# Exploring a minibinder interface with a Mesorhizobium Orf172 domain

The surface covered by the binder ran from an extended, basic N-terminal strand onto an adjoining face of helices and loops bearing both positive and negative charges. It belonged to the bacteriophage T5 Orf172 DNA-binding domain-containing protein from an unclassified Mesorhizobium, possibly as one domain of that protein. All structures and binding effects described here were predicted, not measured.

Target sequence: MTIIRKHGPRPVREDPGFVYVMTAEHGGVKIGMSTDPTRRCKAVNRNKAIKAVVVFQRHFADHDDAERLTHIALAKWRLSGEWYSCPVEAAVAAVEALPA

Starting 93-residue minibinder: GPPSFDDAPYMMSAEFDRKLDIDEDLDLIISILKKLGINNPEVMSQSDDVVKLRAEDKNGIVYVEARVDGKILTFFIAEDLYNQFPDEIVIPN

Predicted starting complex, target first:
Amino acid sequence: MTIIRKHGPRPVREDPGFVYVMTAEHGGVKIGMSTDPTRRCKAVNRNKAIKAVVVFQRHFADHDDAERLTHIALAKWRLSGEWYSCPVEAAVAAVEALPA
Amino acid sequence: GPPSFDDAPYMMSAEFDRKLDIDEDLDLIISILKKLGINNPEVMSQSDDVVKLRAEDKNGIVYVEARVDGKILTFFIAEDLYNQFPDEIVIPN
């Protein structure tokens, strides 16, 4: 039995951390957020077929917001989840265009 | 405008008897959402302790953020969806 309780609106917060760009052996480009992209990459690679590598990361005062804006900018290339068919350079440019 | 994650600030939470992990417990999170009438989720982003889902309820597209912290699972949803639930929701196993 699970009990869910209501708590009202969330408090305002900043969420410092990185937005990262990974490439994978299947050719896709992954956009995500993490306070430790190297550790996150190991978690992604629990599926051994993926073989992802972090190729770019950038710190933001609110990395959740930065990731959201990056996904919007790359939407036309979206494959599934956080994976994109864009050139790596387009993903990096989208992240670099954001205010820190 | 259409609903988005920016419009989903309202919190509901459940406490479990074990530590939760987004990657290992995504199916549990989805099953709870289904019991809340929130179906067909698509993962829009997933990080260390947060997953953001686009899903559906009886009224259309809904956006749900789910966050884990130790044994606590918190859902963030829009005010109009939040107001449809009682203060305490019992979900059978």

A script chose substitutions in the binder. Each candidate was built from, and compared with, the best design so far, called the incumbent.

Candidate 1. With Ser13Gly, Asp48Ala and Glu88Gly, the binder was predicted to bind worse. Ser13 had hydrogen-bonded to the target's His7, Asp48 had engaged target Ser34 and Arg39, and Glu88 had formed a salt bridge with target Arg5. Stripping these polar groups may have mattered, but the new complex could not be modelled reliably, and no single substitution could be blamed.

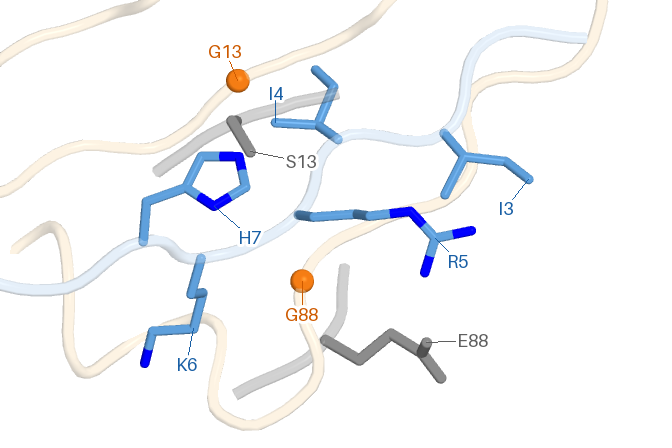
Ser13Gly and Glu88Gly beside the target's Ile3 to His7, with old side chains gray, new ones orange and target residues blue. The close-ups each come from a single predicted structure, whose polar contacts are dashed; only those that persist from model to model count as bonds in the text.

Candidate 2. Once Ile89Val was introduced, the predicted interaction persisted essentially unaltered. The shorter side chain, on the binder's last strand, no longer rested against the target's Ile4, but their backbone hydrogen bonding survived. Valine suits strands well, and the backbone pairing seemed to be enough. The starting design stayed the incumbent.

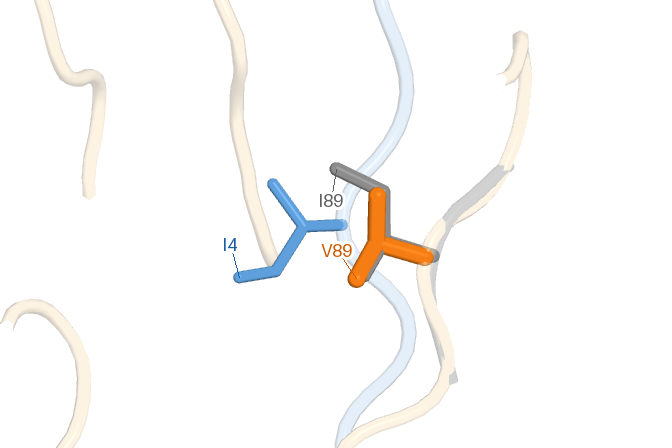
Ile89Val beside the target's Ile4, with the old binder superimposed on the new pose.

Candidate 3. Val43Ala was an affinity-neutral change in the model. Val43, on the second strand, had only grazed the target's Arg78 and Gly81, so there was little to lose. Elsewhere, binder Asp21 gained a salt bridge to target Arg39 while binder Asp6 lost its bridge to target Arg68. The alanine was not kept.

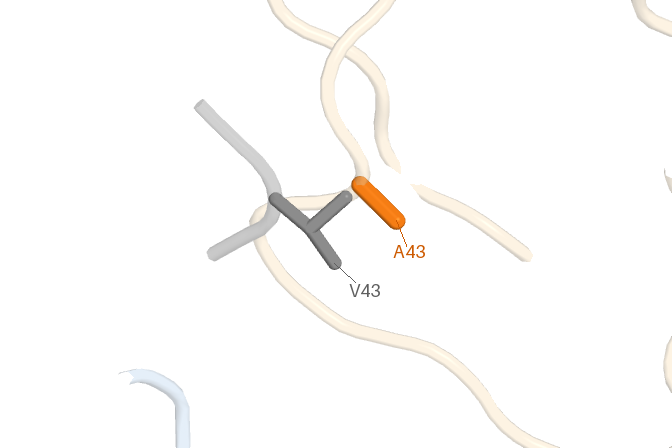
Val43Ala, with no target residue near enough to be drawn.

Candidate 4. Predicted binding strength for Ser47Gly, Asp87Asn and Ile89Val together was higher than for the incumbent. Gly47 gave up most of the serine's contact with the target's Met33, while Asn87 and Val89 kept their backbone bonds to target Lys6 and Ile4. Binder Asp48 gained hydrogen bonds to target Thr35, perhaps because the adjacent glycine let its loop settle differently. Ile89Val had been neutral alone, but the other substitutions were not separated. All three were carried forward.

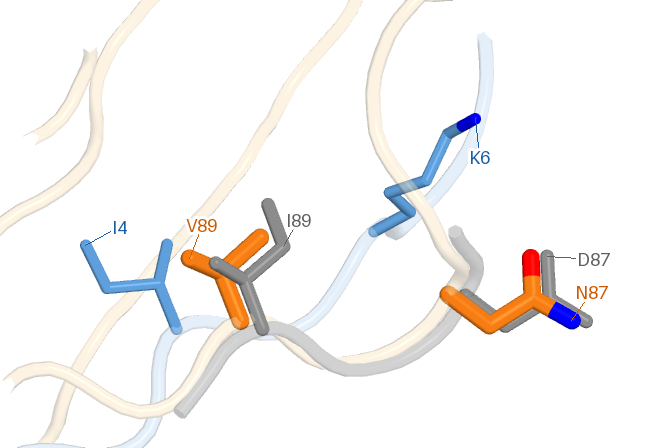
Ile89Val and Asp87Asn beside the target's Ile4 and Lys6.

Candidate 5. Once Ser45Met, Phe76Glu and Asn93Val were made, the modelled interaction was undermined. Met45 replaced a hydrogen bond to the target's Glu67 with simple packing, and Val93 lost the bond to the backbone of target Met1. Glu76 traded aromatic packing on target Arg10 for salt bridges with Arg10 and Arg13, but binder Glu65 lost its own bridge to Arg10. The new ion pairs apparently did not repay these losses.

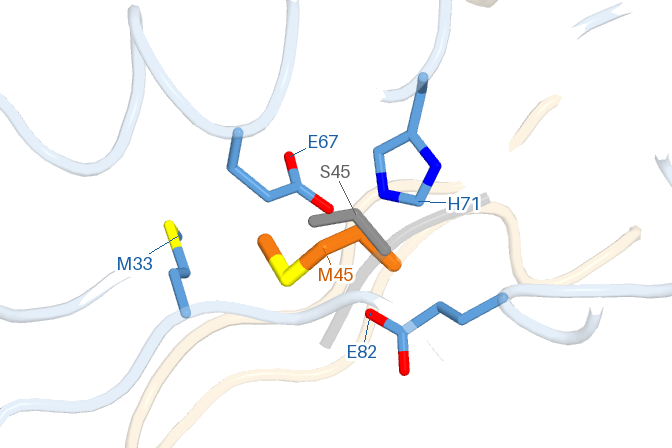
Ser45Met among the target's Met33, Glu67, His71 and Glu82.

Candidate 6. As for Phe85Leu, the binder ended up with about the same predicted affinity. This loop residue held the target's Lys6 through a backbone hydrogen bond, which leucine supplied as readily as phenylalanine. Binder Met12 also came to touch target Arg5, without evident benefit, and the incumbent stood.

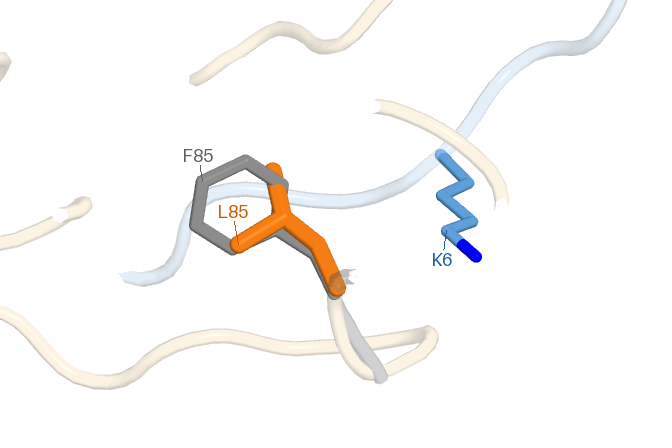
Phe85Leu beside the target's Lys6.

Candidate 7. Once Gln46Glu, Tyr82Glu and Glu88Asp were introduced, the computed interaction stayed much as it was. Glu46 gained a salt bridge to the target's Arg40 but put negative charge near target Glu82, effects that may have cancelled. At binder position 82, glutamate kept the contacts with target Lys6 but lost the hydrogen bond to target Gly8. Asp88 still paired with target Arg5. None was retained.

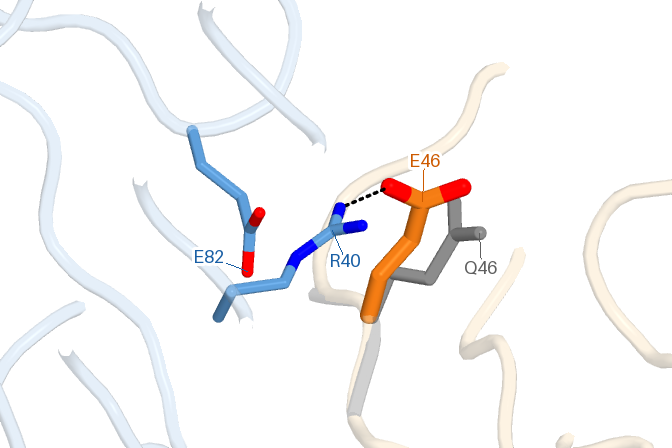
Gln46Glu with the target's Arg40 and Glu82.

Candidate 8. Val50Arg was a strongly affinity-enhancing change in the prediction. Valine, on the third strand, had scarcely reached the target's Met33. Arginine lay against that methionine and formed salt bridges with target Asp15 and Asp64. Its long hydrocarbon stem and positive tip plausibly matched a site with a nonpolar side chain next to acidic ones. This candidate became the incumbent.

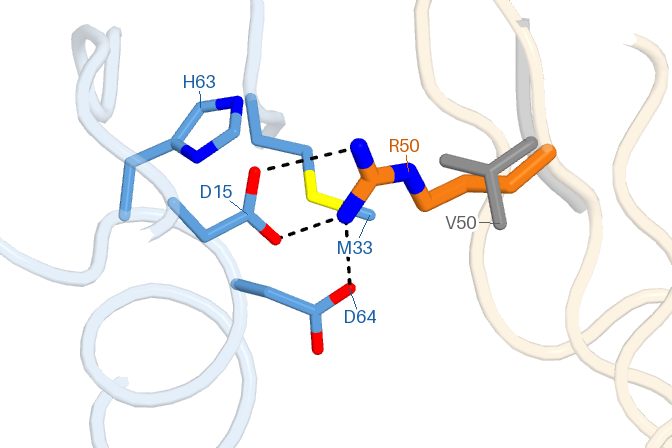
Val50Arg among the target's Asp15, Met33, His63 and Asp64.

Candidate 9. Predicted binding strength for Phe85Leu, now tested alongside Arg50, seemed level with the incumbent. The backbone bond to the target's Lys6 again survived, although binder Tyr82 lost its bond to target His7. The aromatic ring thus looked dispensable in both backgrounds, but replacing it offered nothing, and Phe85 stayed.

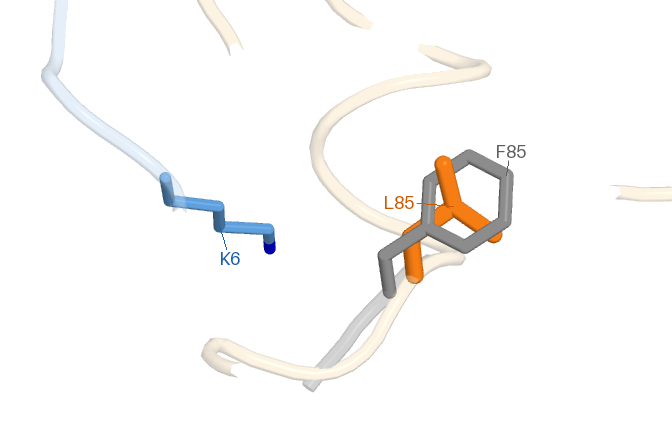
Phe85Leu in the Arg50 background, beside the target's Lys6.

Candidate 10. Once Tyr82Phe was made, the predicted interaction was preserved. Removing the hydroxyl from this second-helix residue cost hydrogen bonds to the backbone of the target's His7 and Gly8. The ring lay against target Lys6 and Gly8, however, and the backbone bond to Lys6 remained. As in candidate 7, the hydroxyl seemed to matter little. The incumbent was unchanged.

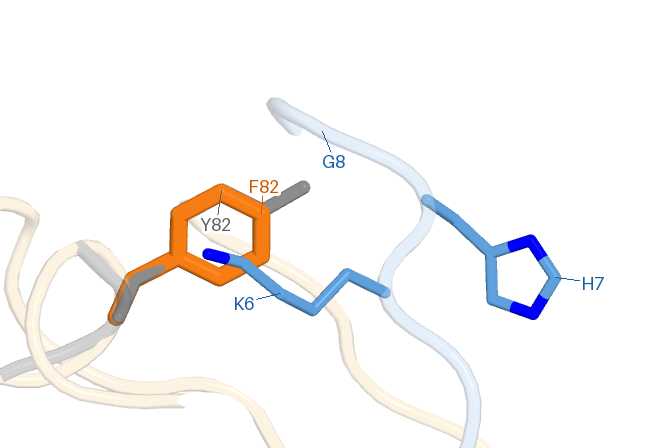
Tyr82Phe beside the target's Lys6, His7 and Gly8.

Candidate 11. As for Glu65Tyr, the binder ended up binding worse in the model. Glu65, on the fourth strand, had formed a salt bridge with the target's Arg10 despite lying near target Asp64. Tyrosine packed against and hydrogen-bonded to Asp64 but gave up the bridge, and binder Met11 lost contact with target Pro11. Pairing with the arginine was probably worth more than relieving the repulsion.

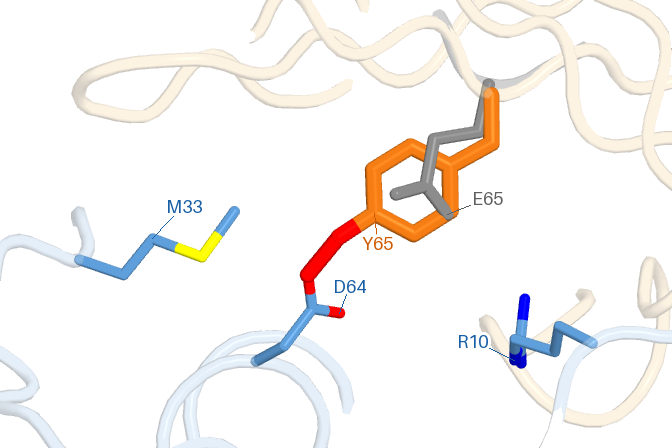
Glu65Tyr among the target's Arg10, Met33 and Asp64.

Candidate 12. Once Asp48Ser, Glu65Ser and Phe76Tyr were introduced, the predicted interaction weakened sharply. Ser48 lost the aspartate's hydrogen bonds to the target's Ser34 and Thr35, Ser65 could not hold target Arg10, and binder Arg67 lost its bridge to target Asp64. Tyr76 still rested on Arg10. The missing carboxylates were the likeliest causes, though their shares could not be separated.

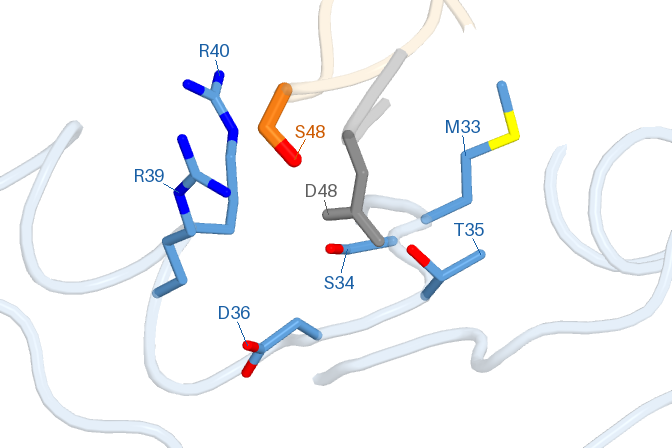
Asp48Ser near the target's Met33 to Asp36, Arg39 and Arg40.

Candidate 13. Phe16Leu was computed to be an affinity-neutral change. In the loop after the first strand, leucine covered the target's Thr2 as phenylalanine had, suggesting that either hydrophobic side chain served this small contact. Phe16 remained in the incumbent.

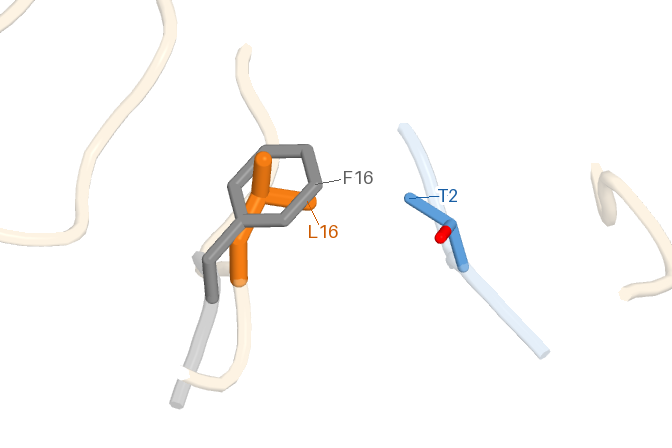
Phe16Leu beside the target's Thr2.

Candidate 14. Predicted binding strength for Asp6Glu, Ala8Lys and Arg50Met together was far lower than for the incumbent. Glu6 lost the salt bridge to the target's Arg68, and Lys8 lost a backbone bond to target Arg10. Met50 still lay against target Met33 but could not pair with Asp15 or Asp64. Read with candidate 8, this suggested that position 50 needed charge as well as length, although the other substitutions may have contributed.

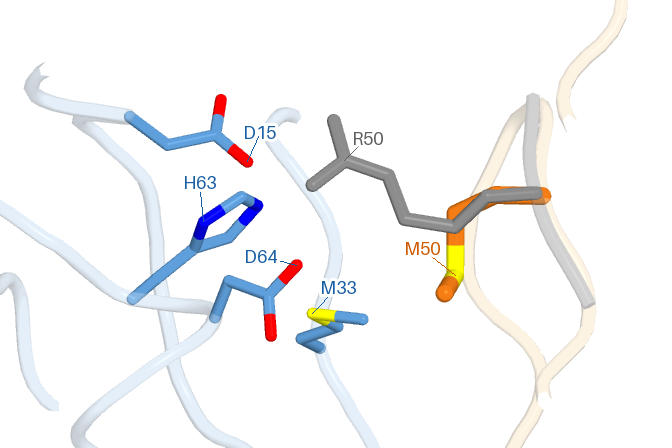
Arg50Met among the target's Asp15, Met33, His63 and Asp64.

Candidate 15. Once Arg67Pro was made, the modelled interaction was severely undermined. In the incumbent, Arg67 had joined Arg50 in bridging to the target's Asp15 and Asp64, despite the nearby positive charge of target Arg10. Proline made no lasting contact. Lacking an amide hydrogen, it may also have distorted the fourth strand, and contacts shifted widely, with binder Asp23 losing target Arg40.

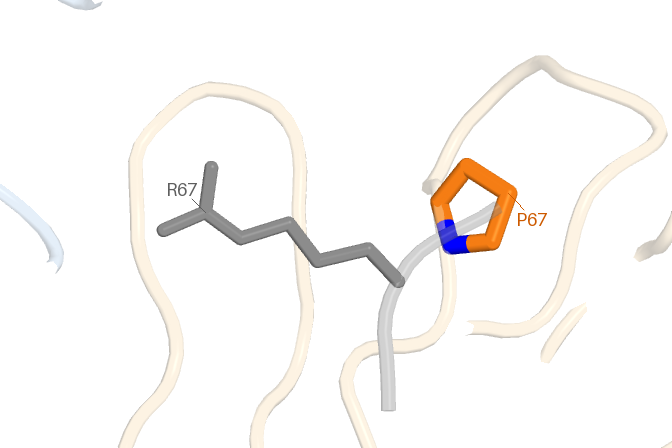
Arg67Pro, with the old binder superimposed on the new pose and no target residue near enough to be drawn.

Candidate 16. As for Leu36Gly, the binder was expected to bind about as well as before. The first helix lost its contact with the target's Ile4, perhaps tolerably because binder Met12, Ala14 and Ile91 still surrounded that residue. Glycine generally destabilizes helices, so this result was no assurance about folding. Leu36 was retained.

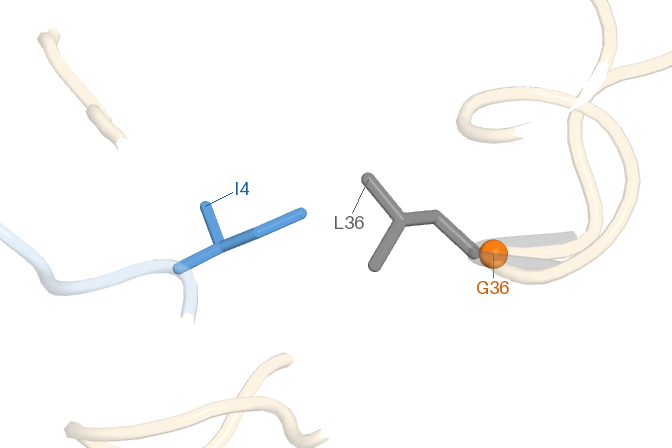
Leu36Gly beside the target's Ile4.

Candidate 17. Once Pro9Arg was introduced, the predicted interaction strengthened. Arginine, at the start of the first strand, kept proline's backbone hydrogen bonding with the target's Arg10 and added no steady contact, so the contacts did not explain the gain. Releasing proline's backbone constraint may have eased strand pairing. The substitution was carried forward.

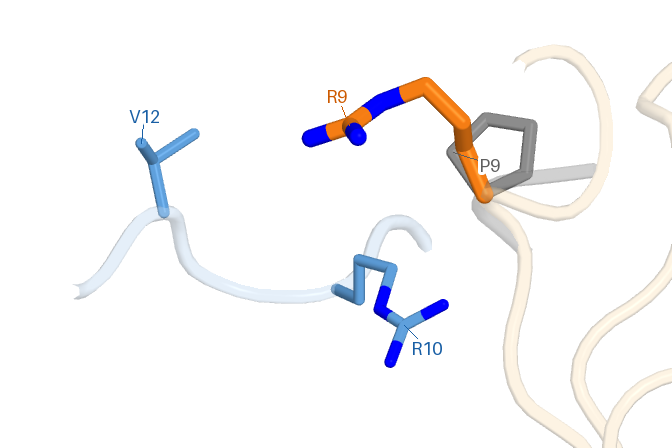
Pro9Arg beside the target's Arg10 and Val12.

Candidate 18. Asp23Glu was an affinity-reducing change in the model. Asp23, in a binder loop, had formed a salt bridge with the target's Arg40, whereas glutamate only brushed Arg40 and Arg46. The charge was the same, so the extra methylene probably misplaced the carboxylate. The incumbent stood.

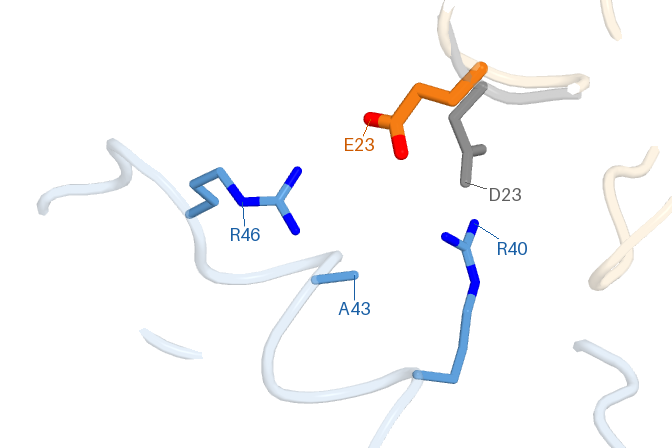
Asp23Glu near the target's Arg40, Ala43 and Arg46.

The best design overall was candidate 17, carrying Pro9Arg, Ser47Gly, Val50Arg, Asp87Asn and Ile89Val. It was predicted to bind far better than the starting design, with a confidently modelled interface.

Final sequence: GPPSFDDARYMMSAEFDRKLDIDEDLDLIISILKKLGINNPEVMSQGDDRVKLRAEDKNGIVYVEARVDGKILTFFIAEDLYNQFPNEVVIPN

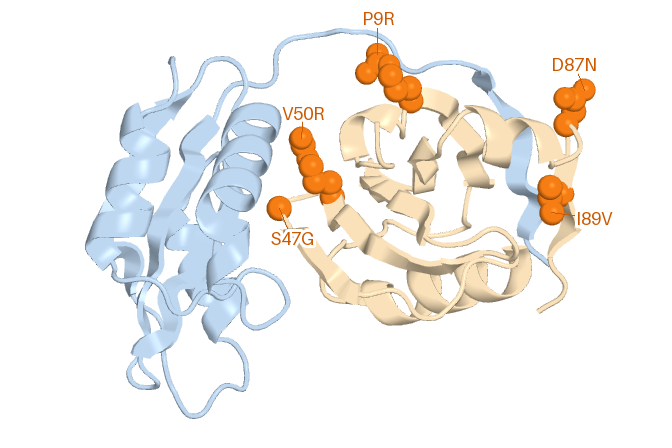
The whole final complex, with the target pale blue, the binder pale orange and side chains differing from the start as orange spheres.

The predictions favored a binder that held the target's N-terminal strand by backbone pairing, through binder positions 9, 11 and 13 and positions 87, 89 and 91. Nonpolar side chains around target Ile4 accompanied this pairing, but individual changes at binder positions 16, 36, 82, 85 and 89 made little difference. Arginine was preferred to proline at position 9, for uncertain reasons.

The adjoining face appeared more selective. The predictions favored long, positive side chains at binder positions 50 and 67, facing target Asp15 and Asp64, along with glutamate at 65 for target Arg10 and the shorter aspartate at 23 for target Arg40. Evidence from combined substitutions also supported aspartate at binder position 48, next to Gly47, for target Ser34 and Thr35. The changes to avoid were neutralizing these charged positions, lengthening Asp23 and putting proline in the fourth strand.